# Antibody substitutions at the ApaG interface

The target was ApaG, a protein from Bordetella parapertussis. The site was a surface of β-strands, edged by loops and a short helix, and the binder was an antibody Fv. All structures and outcomes here were computed predictions, untested by experiment.

Target sequence: MSNRERPVKPYDLTVSVTPRYVPEQSDPSQQQYVFAYTVRITNTGSHPAQVISRHWIITDGEERVQEVRGLGVVGQQPLLAPGETFEYTSGCPLPTPIGTMRGTYHCVGENGIPFEVPIAEFLLAMPRTLH

Starting Fv: VH: EVQLVQSGAEVKKPGESLKISCKGSGYTFTDYYIGWVRQMPGKGLEWMGIIDPDDSGTRYSPSFQGQVTISADKSISTAYLQWSSLKASDTAMYYCARTENSNVLALFFDYWGQGTLVTVSS VL: QSVLTQPPSVSGAPGQRVTISCTGSSSDNLLYLLVHWYQQLPGTAPKLLIYGNYKRPSGVPDRFSGSKSGTSASLAITGLQSEDEADYYCQSNPFDDNIAVFGGGTKLTVL

Folding the sequences together gives this model.
């Protein structure tokens, strides 16, 4: 187990997301809860790959679901060399103090072959305050 | 007092170049993006793009990508909107406006310049 | 190219209440967006009136208010005055993007 080598895939991007609550843009008395999420996309493959589009699925605390699809990420379609990271931050206003996001990046390898990269579900939650 | 002061009205012919300016004062210029907004005669507001004056990073509306150049000189707290070859259809009022430098917050424009009227006619 | 729909005009008598709606398309569901409002008096630059759905900047009277319900946002003006005769624009951003989209604008006439 400890000495297992995993082959490096030719086309592989990994996604890390760090969410946070943004109190200065939120107003709980108006059911407005603003979250930020910082996304880091790292090319862990051995060949260049490009992020082409994104698909987000947002679920709020009342189980209302919204889907969002669009070209690029913050107006870019980054071409990532092996080991390269692209980072961006975006906002998610919710009508509830809790919700989730998950999704998919649609990518293309340098060879022109498409592949998908999952974005694992992450929690958007207002921090609890002691009363 | 926060102010955005734009350069004066311009009368141009098709094919001429033009660079108009927007100078910020009363705040730390690099803490805010500068956006440009077009208003054609008798029409509504159209977002053209934004610039981060600190690193000159730009984002254009798809309708304006390749049609104009947005730039900034942070040493003099000034943003610019530039055409290499004006068309008659570029006749409009052009506003600059600032917005908070945050990808987390939706872009909203809290202070606006007075506008620069550009008239392009043969 | 605007994906935010506003009525082209509204009218009201002095002292009355008027509302101006802003409705997103299916791709611009306002439930998950922040909506901002601008007033443009004749011959002047736009002025921020409401931001973040509800918030008023300093100097904006409390007779101007914003609200949001599901996929629609509204600007309300109470105690209508002749000085309120202007064009009003809503503005938002597509989800997960850093561009701005303006509504088509609403001309308010004070009768």
């Amino acid at each position: 187990m400890s000495n297992r080598e995993r082959p490096v895939k030719p086309y592989d991007l990994t996604v890390s997301v760090t969410p946070r609550y943004v109190p200065e843009q939120s107003d709980p008395s108006q059911q407005q809860y603003v979250f930020a999420y910082t996304v880091r996309i790292t090319n862990t493959g051995s060949h260049p790959a490009q992020v082409i589009s994104r698909h987000w699925i947002i679920t709020d605390g009342e189980e209302r679901v919204q889907e969002v699809r669009g070209l690029g990420v913050v107006g870019q379609q980054p071409l990532l060399a092996p080991g390269e990271t692209f980072e961006y931050t975006s906002g998610c206003p919710l009508p509830t103090p809790i919700g989730t996001m998950r999704g998919t990046y649609h990518c293309v390898g340098e060879n022109g072959i498409p592949f998908e990269v999952p974005i694992a579900e992450f929690l958007l939650a207002m921090p609890r305050t002691l009363h | 007092e926060v102010q955005l002061v734009q350069s004066g009205a311009e009368v141009k012919k098709p094919g001429e170049s033009l660079k108009i300016s927007c100078k910020g004062s009363g705040y730390t210029f690099t803490d805010y993006y500068i956006g440009w907004v077009r208003q054609m005669p008798g029409k509504g507001l159209e977002w053209m793009g934004i610039i981060d004056p600190d690193d000159s990073g730009t984002r254009y509306s798809p309708s304006f990508q390749g049609q104009v150049t947005i730039s900034a000189d942070k040493s003099i707290s000034t943003a610019y909107l530039q055409w290499s070859s004006l068309k008659a259809s570029d006749t409009a009022m052009y506003y600059c406006a600032r917005t908070e430098n945050s990808n987390v917050l939706a872009l909203f424009f809290d202070y606006w310049g007075q506008g620069t009227l550009v008239t392009v006619s043969s | 190219q605007s994906v935010l729909t506003q009525p082209p005009s509204v009218s009201g008598a002095p002292g009355q209440r008027v509302t101006i709606s802003c409705t997103g398309s299916s791709s611009d569901n306002l439930l998950y967006l922040l909506v901002h409002w601008y007033q443009q008096l004749p011959g002047t630059a736009p002025k921020l009136l409401i931001y973040g759905n509800y918030k008023r900047p300093s100097g904006v009277p409390d007779r101007f208010s914003g609200s949001k319900s599901g996929t629609s946002a509204s600007l309300a003006i109470t105690g209508l005055q002749s000085e309120d005769e202007a064009d009003y624009y809503c503005q938002s951003n597509p989800f997960d993007d850093n561009i701005a989209v303006f509504g088509g604008g609403t001309k308010l006439t004070v009768l």

Numbering is sequential along each chain. Antibody residues are marked heavy or light, and the rest are the target's.

At the start, light Y32 lay against target D60, Q66, L94 and P95, light F95 covered I58, V68, C92 and M101, and light D96 paired with R54. Each design was compared with its parent, the best design up to that point.

## Heavy N103S, light Y32F+Y54F

Heavy N103S with light Y32F+Y54F left predicted affinity about level, and the parent stayed. Without the hydroxyl, light F32 lost the hydrogen bond to the R64 backbone and settled against I58, Q66 and P93. Light F54 kept the tyrosine's contacts with Q30 and Q32.

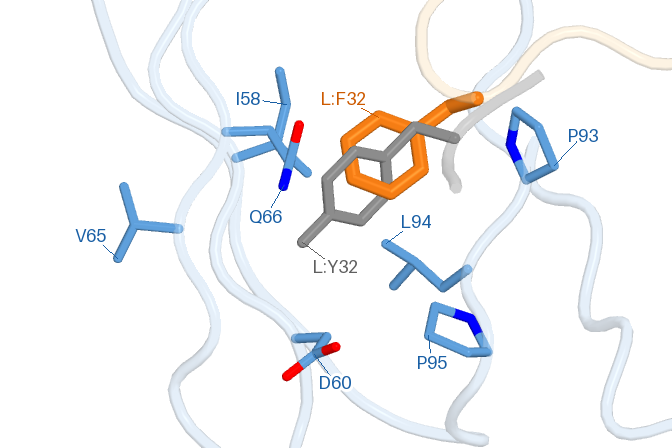
Light Y32F near target I58, D60 and Q66, with the old side chain gray, the new one orange and target residues blue. These views use one predicted model apiece and draw its polar contacts as dashes; some don't hold up in repeat predictions, and the text doesn't count them.

## Heavy N103P+F108Y, light P94N

Predicted affinity rose with heavy N103P+F108Y and light P94N, making this the parent. Heavy N103 had only grazed T89, whereas the proline rested on it and made a backbone hydrogen bond with G91, perhaps by stiffening CDR-H3. The other two positions had no steady target contact, but light D97 gained a salt bridge to R54. No substitution could be credited alone.

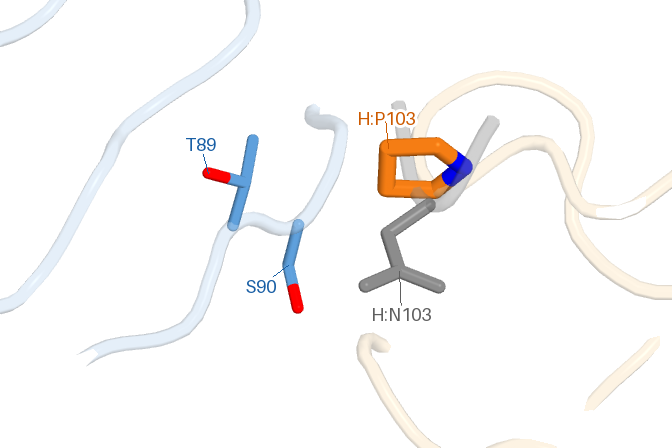
Heavy N103P beside target T89 and S90.

## Light D28Y+L34F+F95H+N98V

Light D28Y+L34F+F95H+N98V ranked higher and was carried forward. The larger light F34 reached beyond P93 to V34 and G91, and light V98 met V74 where asparagine had made no lasting contact. Light H95 kept I58, V68 and C92 but lost M101, while light Y28 merely brushed Q66. Added nonpolar contact plausibly explained the gain.

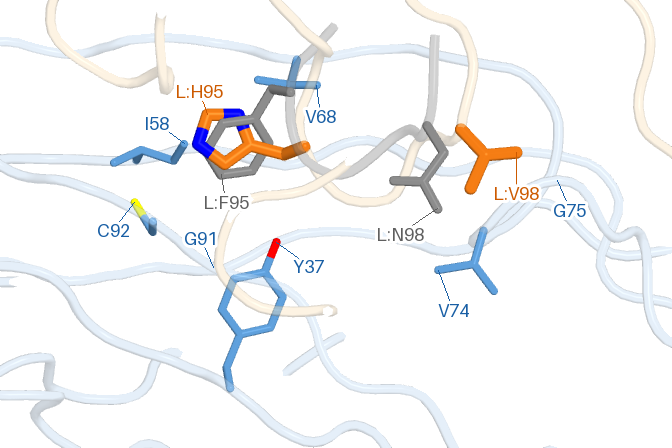
Light F95H+N98V with target I58, V68, V74 and C92.

## Heavy D54E, light Y54F

With heavy D54E and light Y54F, predicted affinity rose slightly, and both passed into the parent. Light F54 kept Q32 and added D27, while heavy position 54 made no steady contact either way. The extra ring contact may have helped.

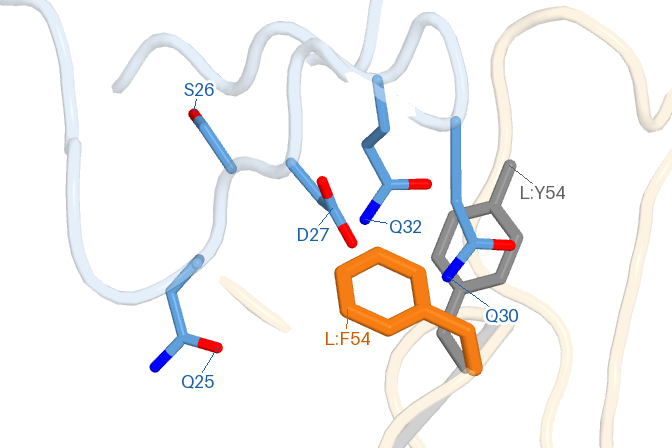
Light Y54F near target D27, Q30 and Q32.

## Light L33Y+D96M

Light L33Y+D96M was predicted to be severely damaging. Light D96 had hydrogen-bonded to Y37, W56, Y88 and S90. Methionine, lacking a carboxylate, lost those bonds, though the backbone link to V74 survived. Light Y33 gained contact with Q66, apparently too little to compensate.

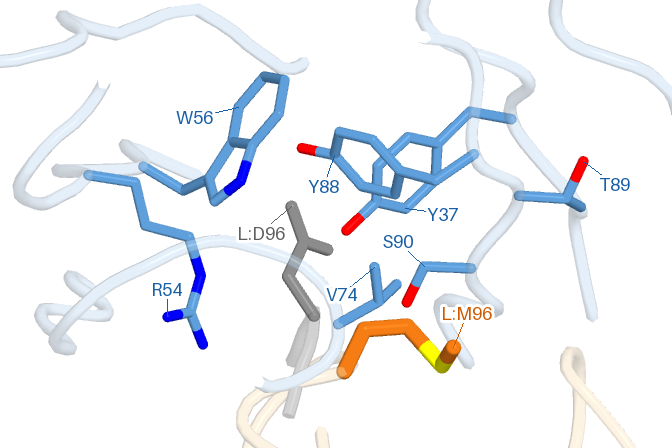
Light D96M among target Y37, R54, W56, Y88 and S90.

## Light Y28N+N29S+L33S+V98P

Predicted affinity fell with light Y28N+N29S+L33S+V98P. Light S29 held Q66 through its backbone, where asparagine had used its side chain, and light P98 kept V74 and added G75. Light positions 28 and 33 remained peripheral. These modest changes did not clearly explain the loss.

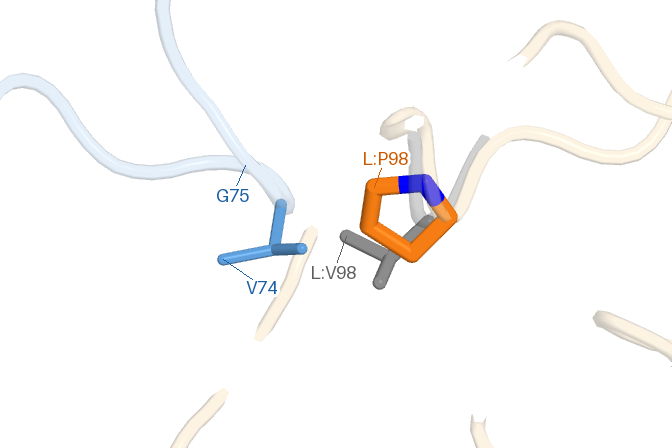
Light V98P beside target V74 and G75.

## Light Y32L+L33S+H95F

Light Y32L+L33S+H95F ranked far lower. Light L32 gave up the hydrogen bond to D60 and the contacts with L94 and P95. Light F95 touched more of the target than histidine had, and light S33 still skimmed P93, so losing the tyrosine ring seemed the likeliest cause.

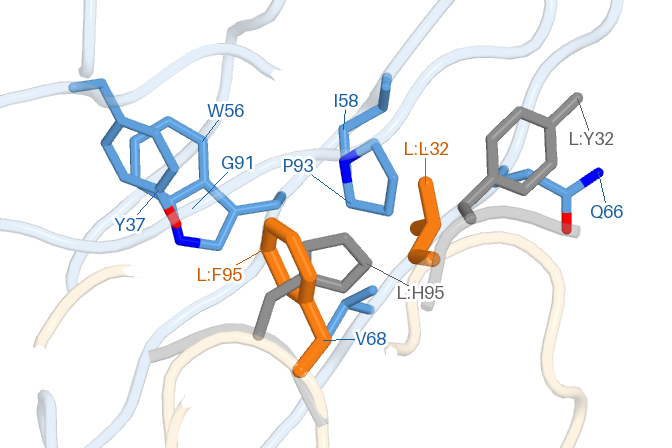
Light H95F+Y32L with target Y37, W56, I58, Q66 and V68.

## Light Y32V+N53H+D96F

Predicted affinity fell steeply with light Y32V+N53H+D96F, and the Fv could not be placed reliably. The replaced side chains had hydrogen-bonded to D60, Q32 and the pocket around W56, respectively. Any of those losses might have contributed.

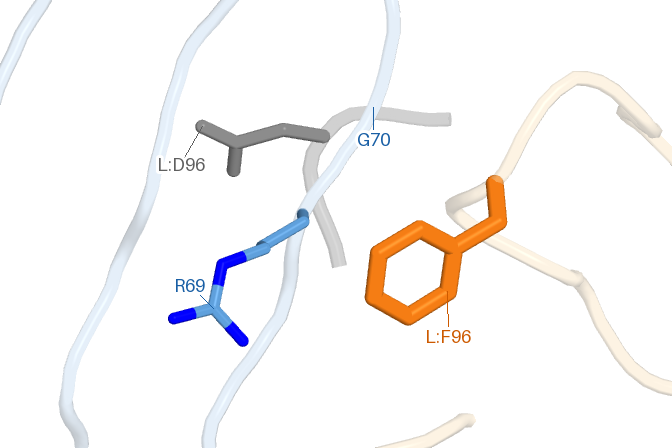
Light D96F near target R69 and G70, with the old binder laid onto the new pose.

## Heavy P103N+A106G, light F34L

Heavy P103N+A106G with light F34L was predicted to be damaging. Heavy N103 kept the backbone bond to G91 but no longer rested on T89, and light L34 lost V34. Heavy G106, like the alanine, had no steady contact. Reduced packing and a more flexible CDR-H3 were both plausible costs.

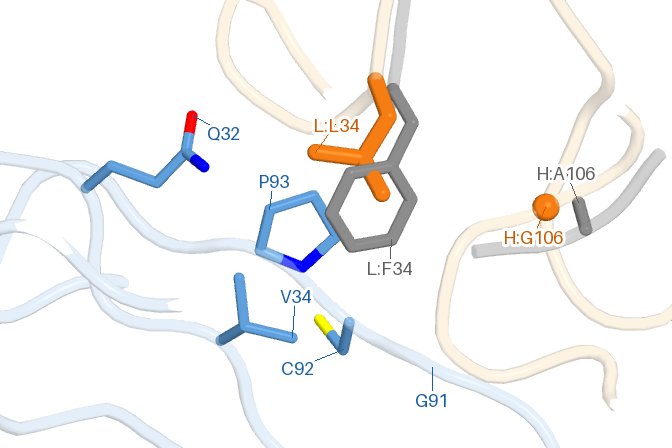
Light F34L and heavy A106G near target V34, G91 and P93.

## Heavy R59S, light N94Y

Heavy R59S with light N94Y ranked alongside the parent and was not kept. The short serine lost the arginine's hydrogen bond to the G75 backbone, while light Y94 sat more fully on V68. Either the effects cancelled or neither mattered much.

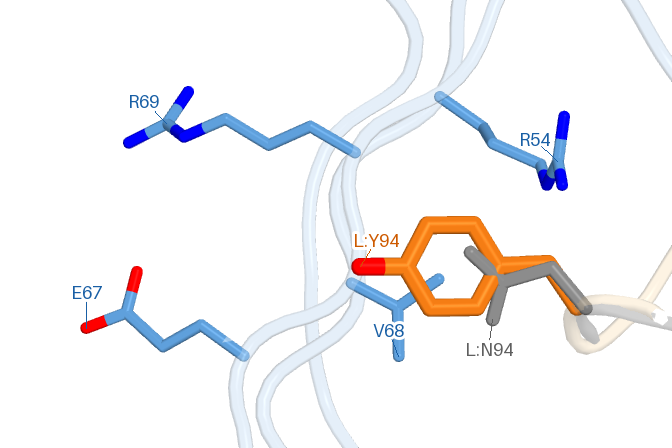
Light N94Y beside target R54, V68 and R69.

## Light Y32F+L33E+N94H+D96E

Light Y32F+L33E+N94H+D96E was predicted to be tolerated, without displacing the parent. Light E96 kept hydrogen bonds to Y37, W56 and Y88 and formed a salt bridge with R54, suggesting that the pocket accepted a longer acid. Light F32 lost the bond to D60 but retained the ring's packing, light E33 bonded to Q66, and light H94 lay against V68.

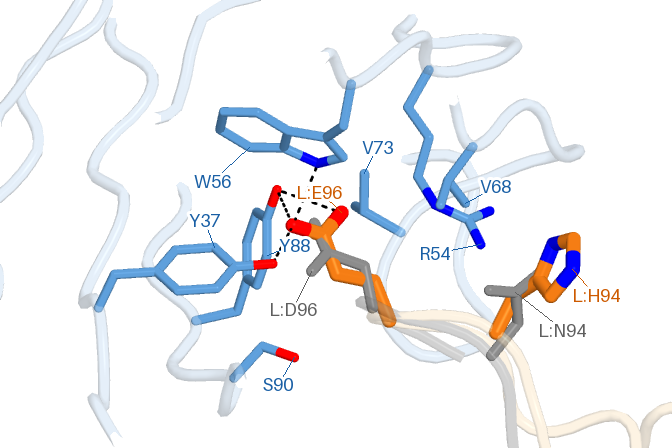
Light D96E+N94H with target Y37, R54, W56, V68 and Y88.

## Light Y32F+D97Y

With light Y32F+D97Y, predicted affinity fell sharply. Light Y97 lay against R54 and L71 but could not replace the aspartate's salt bridge, and light F32 again lost the bond to D60. Since light Y32F had appeared in two tolerated designs, the missing charge was the stronger suspect, though it was not tested alone.

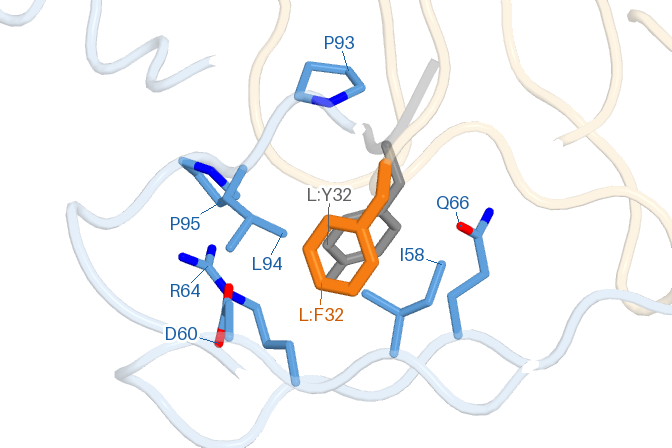
Light Y32F among target D60, Q66, L94 and P95.

## Light F54T+D96W+D97V

Light F54T+D96W+D97V ranked far below the parent and gave no trustworthy binding geometry. Both acids facing R54 had become nonpolar, and the ring against D27 and Q32 was gone. Tryptophan was probably also too bulky for the aspartate's pocket.

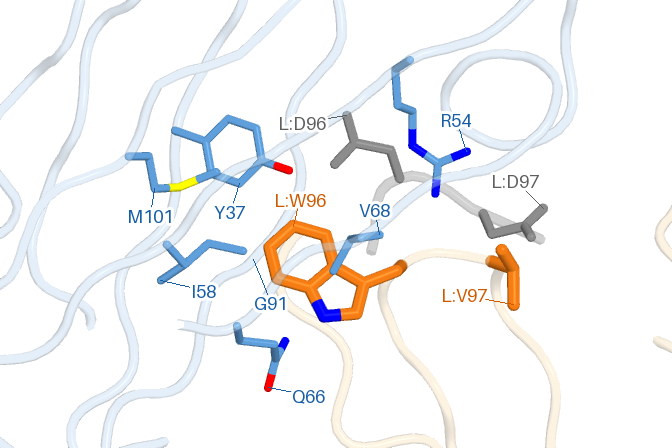
Light D96W+D97V with target Y37, R54, I58 and V68.

## Light F54Q+H95N

Predicted affinity fell slightly with light F54Q+H95N. Light Q54 only brushed the residues its ring had covered. Light N95 kept V68 and bonded to the G91 backbone but left I58 and C92. Both polar side chains seemed to fill their places less well.

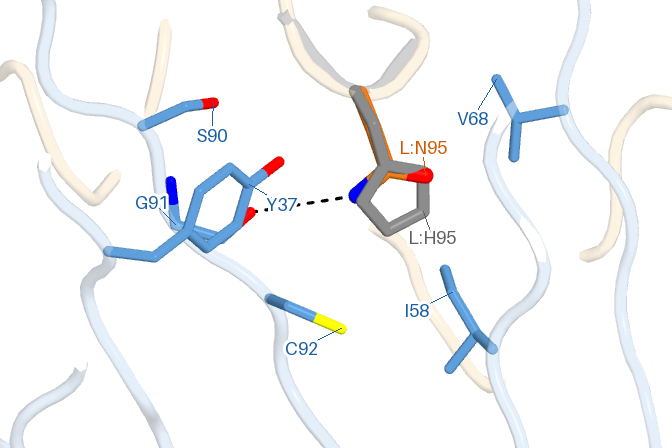
Light H95N near target I58, V68, G91 and C92.

## Heavy V104H, light N53S+K55N+D96R

Heavy V104H with light N53S+K55N+D96R was predicted to be very damaging, and the pose was too uncertain to interpret. In the parent, light N53 had bonded to Q32 and light K55 to the E24 backbone, while heavy V104 made only glancing contacts. Charge reversal at light position 96, beside R54, was a likely contributor.

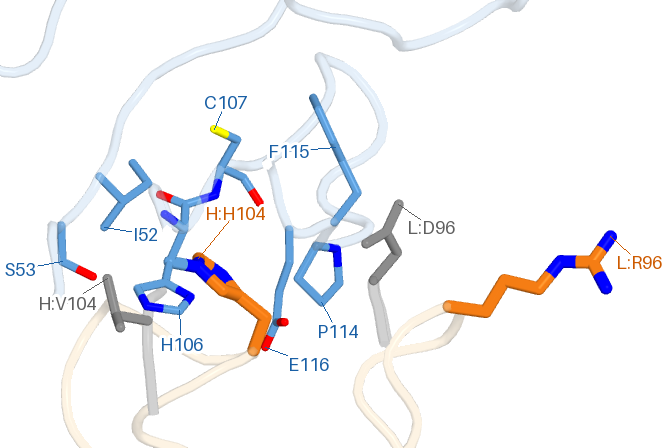
Light D96R and heavy V104H near target I52, H106 and F115, with the old binder laid onto the new pose.

## Light L33Y+F34M+D96L

Light L33Y+F34M+D96L ranked much lower. Light L96, roughly aspartate's shape, touched Y37 and V68 but made none of its hydrogen bonds, suggesting that shape was not enough. Light M34 also lost P93, and light Y33 only grazed V68.

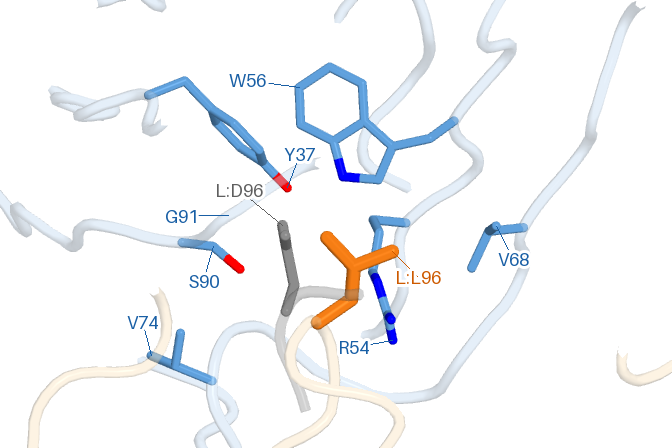
Light D96L with target Y37, R54, W56 and V68.

## Light K55T+H95M

Predicted affinity held about steady with light K55T+H95M, and the parent remained. Light M95 covered I58, V68 and C92 and reached Y37 and M101, as suited a flexible nonpolar side chain. Light T55 lost the bond to the E24 backbone, a cost that was apparently small or offset.

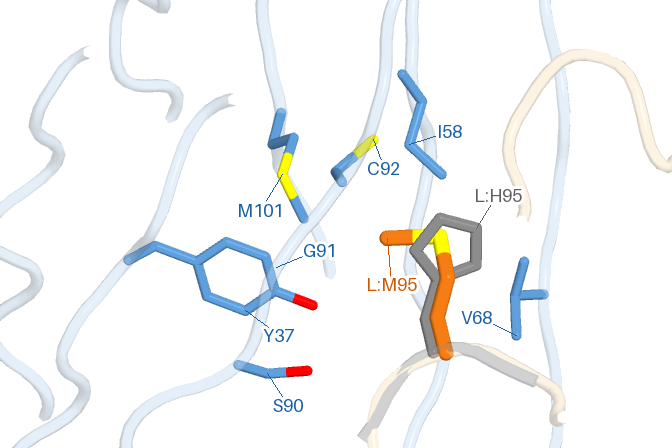
Light H95M among target I58, V68, C92 and M101.

## Light L31V+D96Y

Light L31V+D96Y brought a large fall in predicted affinity. Light V31 still touched P95. Light Y96 kept bonds to Y37 and the V74 backbone but lost those to W56, Y88 and S90, and light Y32 came away from D60. A hydroxyl appeared to be a poor stand-in for a carboxylate.

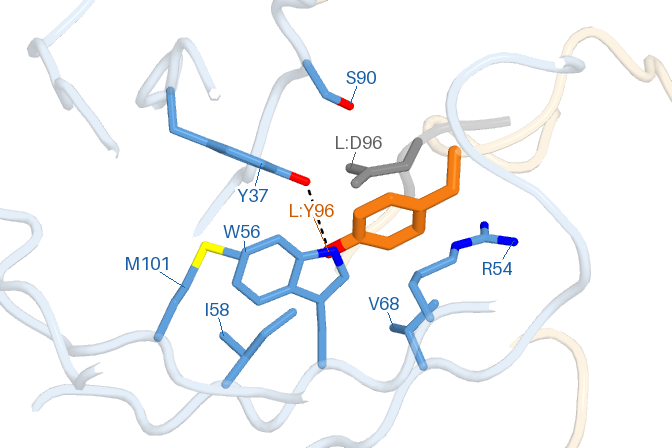
Light D96Y with target Y37, R54, W56 and S90.

## Light F34K+F54E

Light F34K+F54E ranked far lower, with no dependable model of the complex. In the parent's geometry, the lysine would have faced nonpolar V34 and P93, and the glutamate would have approached the like-charged D27. Either mismatch could have been responsible.

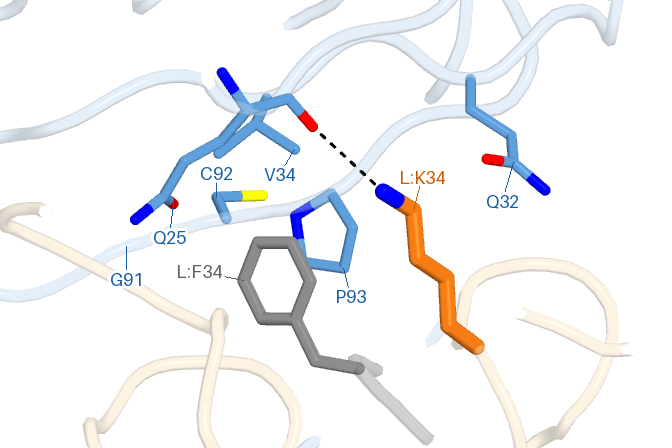
Light F34K near target Q32, V34 and P93.

## The best design

The best design was the parent established by heavy D54E and light Y54F. It carried heavy D54E+N103P+F108Y and light D28Y+L34F+Y54F+P94N+F95H+N98V, had a confidently modelled interface, and ranked far above the start.

Final Fv: VH: EVQLVQSGAEVKKPGESLKISCKGSGYTFTDYYIGWVRQMPGKGLEWMGIIDPEDSGTRYSPSFQGQVTISADKSISTAYLQWSSLKASDTAMYYCARTENSPVLALYFDYWGQGTLVTVSS VL: QSVLTQPPSVSGAPGQRVTISCTGSSSYNLLYLFVHWYQQLPGTAPKLLIYGNFKRPSGVPDRFSGSKSGTSASLAITGLQSEDEADYYCQSNNHDDVIAVFGGGTKLTVL

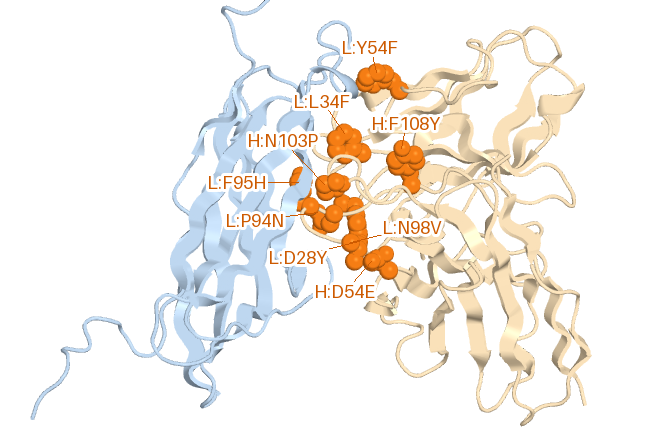
The final complex, with the target pale blue, the binder pale orange and side chains that differ from the start as orange spheres.

## What ApaG wants from a binder

Above all, the predictions favored an acid at light position 96, hydrogen-bonded to target Y37, W56 and Y88 beside R54. Glutamate was tolerated, but every design without an acid there ranked far lower, always with other substitutions present. They also favored keeping light D97 to pair with R54.

Around that polar center, the predictions favored rings and nonpolar packing: an aromatic at light 32 against L94 and P95, phenylalanine at light 34 over V34 and P93, and a ring at light 54 beside Q32. Light 95 accommodated histidine or methionine over I58, V68 and C92. Heavy P103 on T89 and light V98 on V74 both came from combinations predicted to be advantageous, though neither was isolated.

The changes to avoid, on these predictions, were removing either CDR-L3 acid, shrinking light 32 to an aliphatic side chain, and putting charges in place of the rings at light 34 and 54.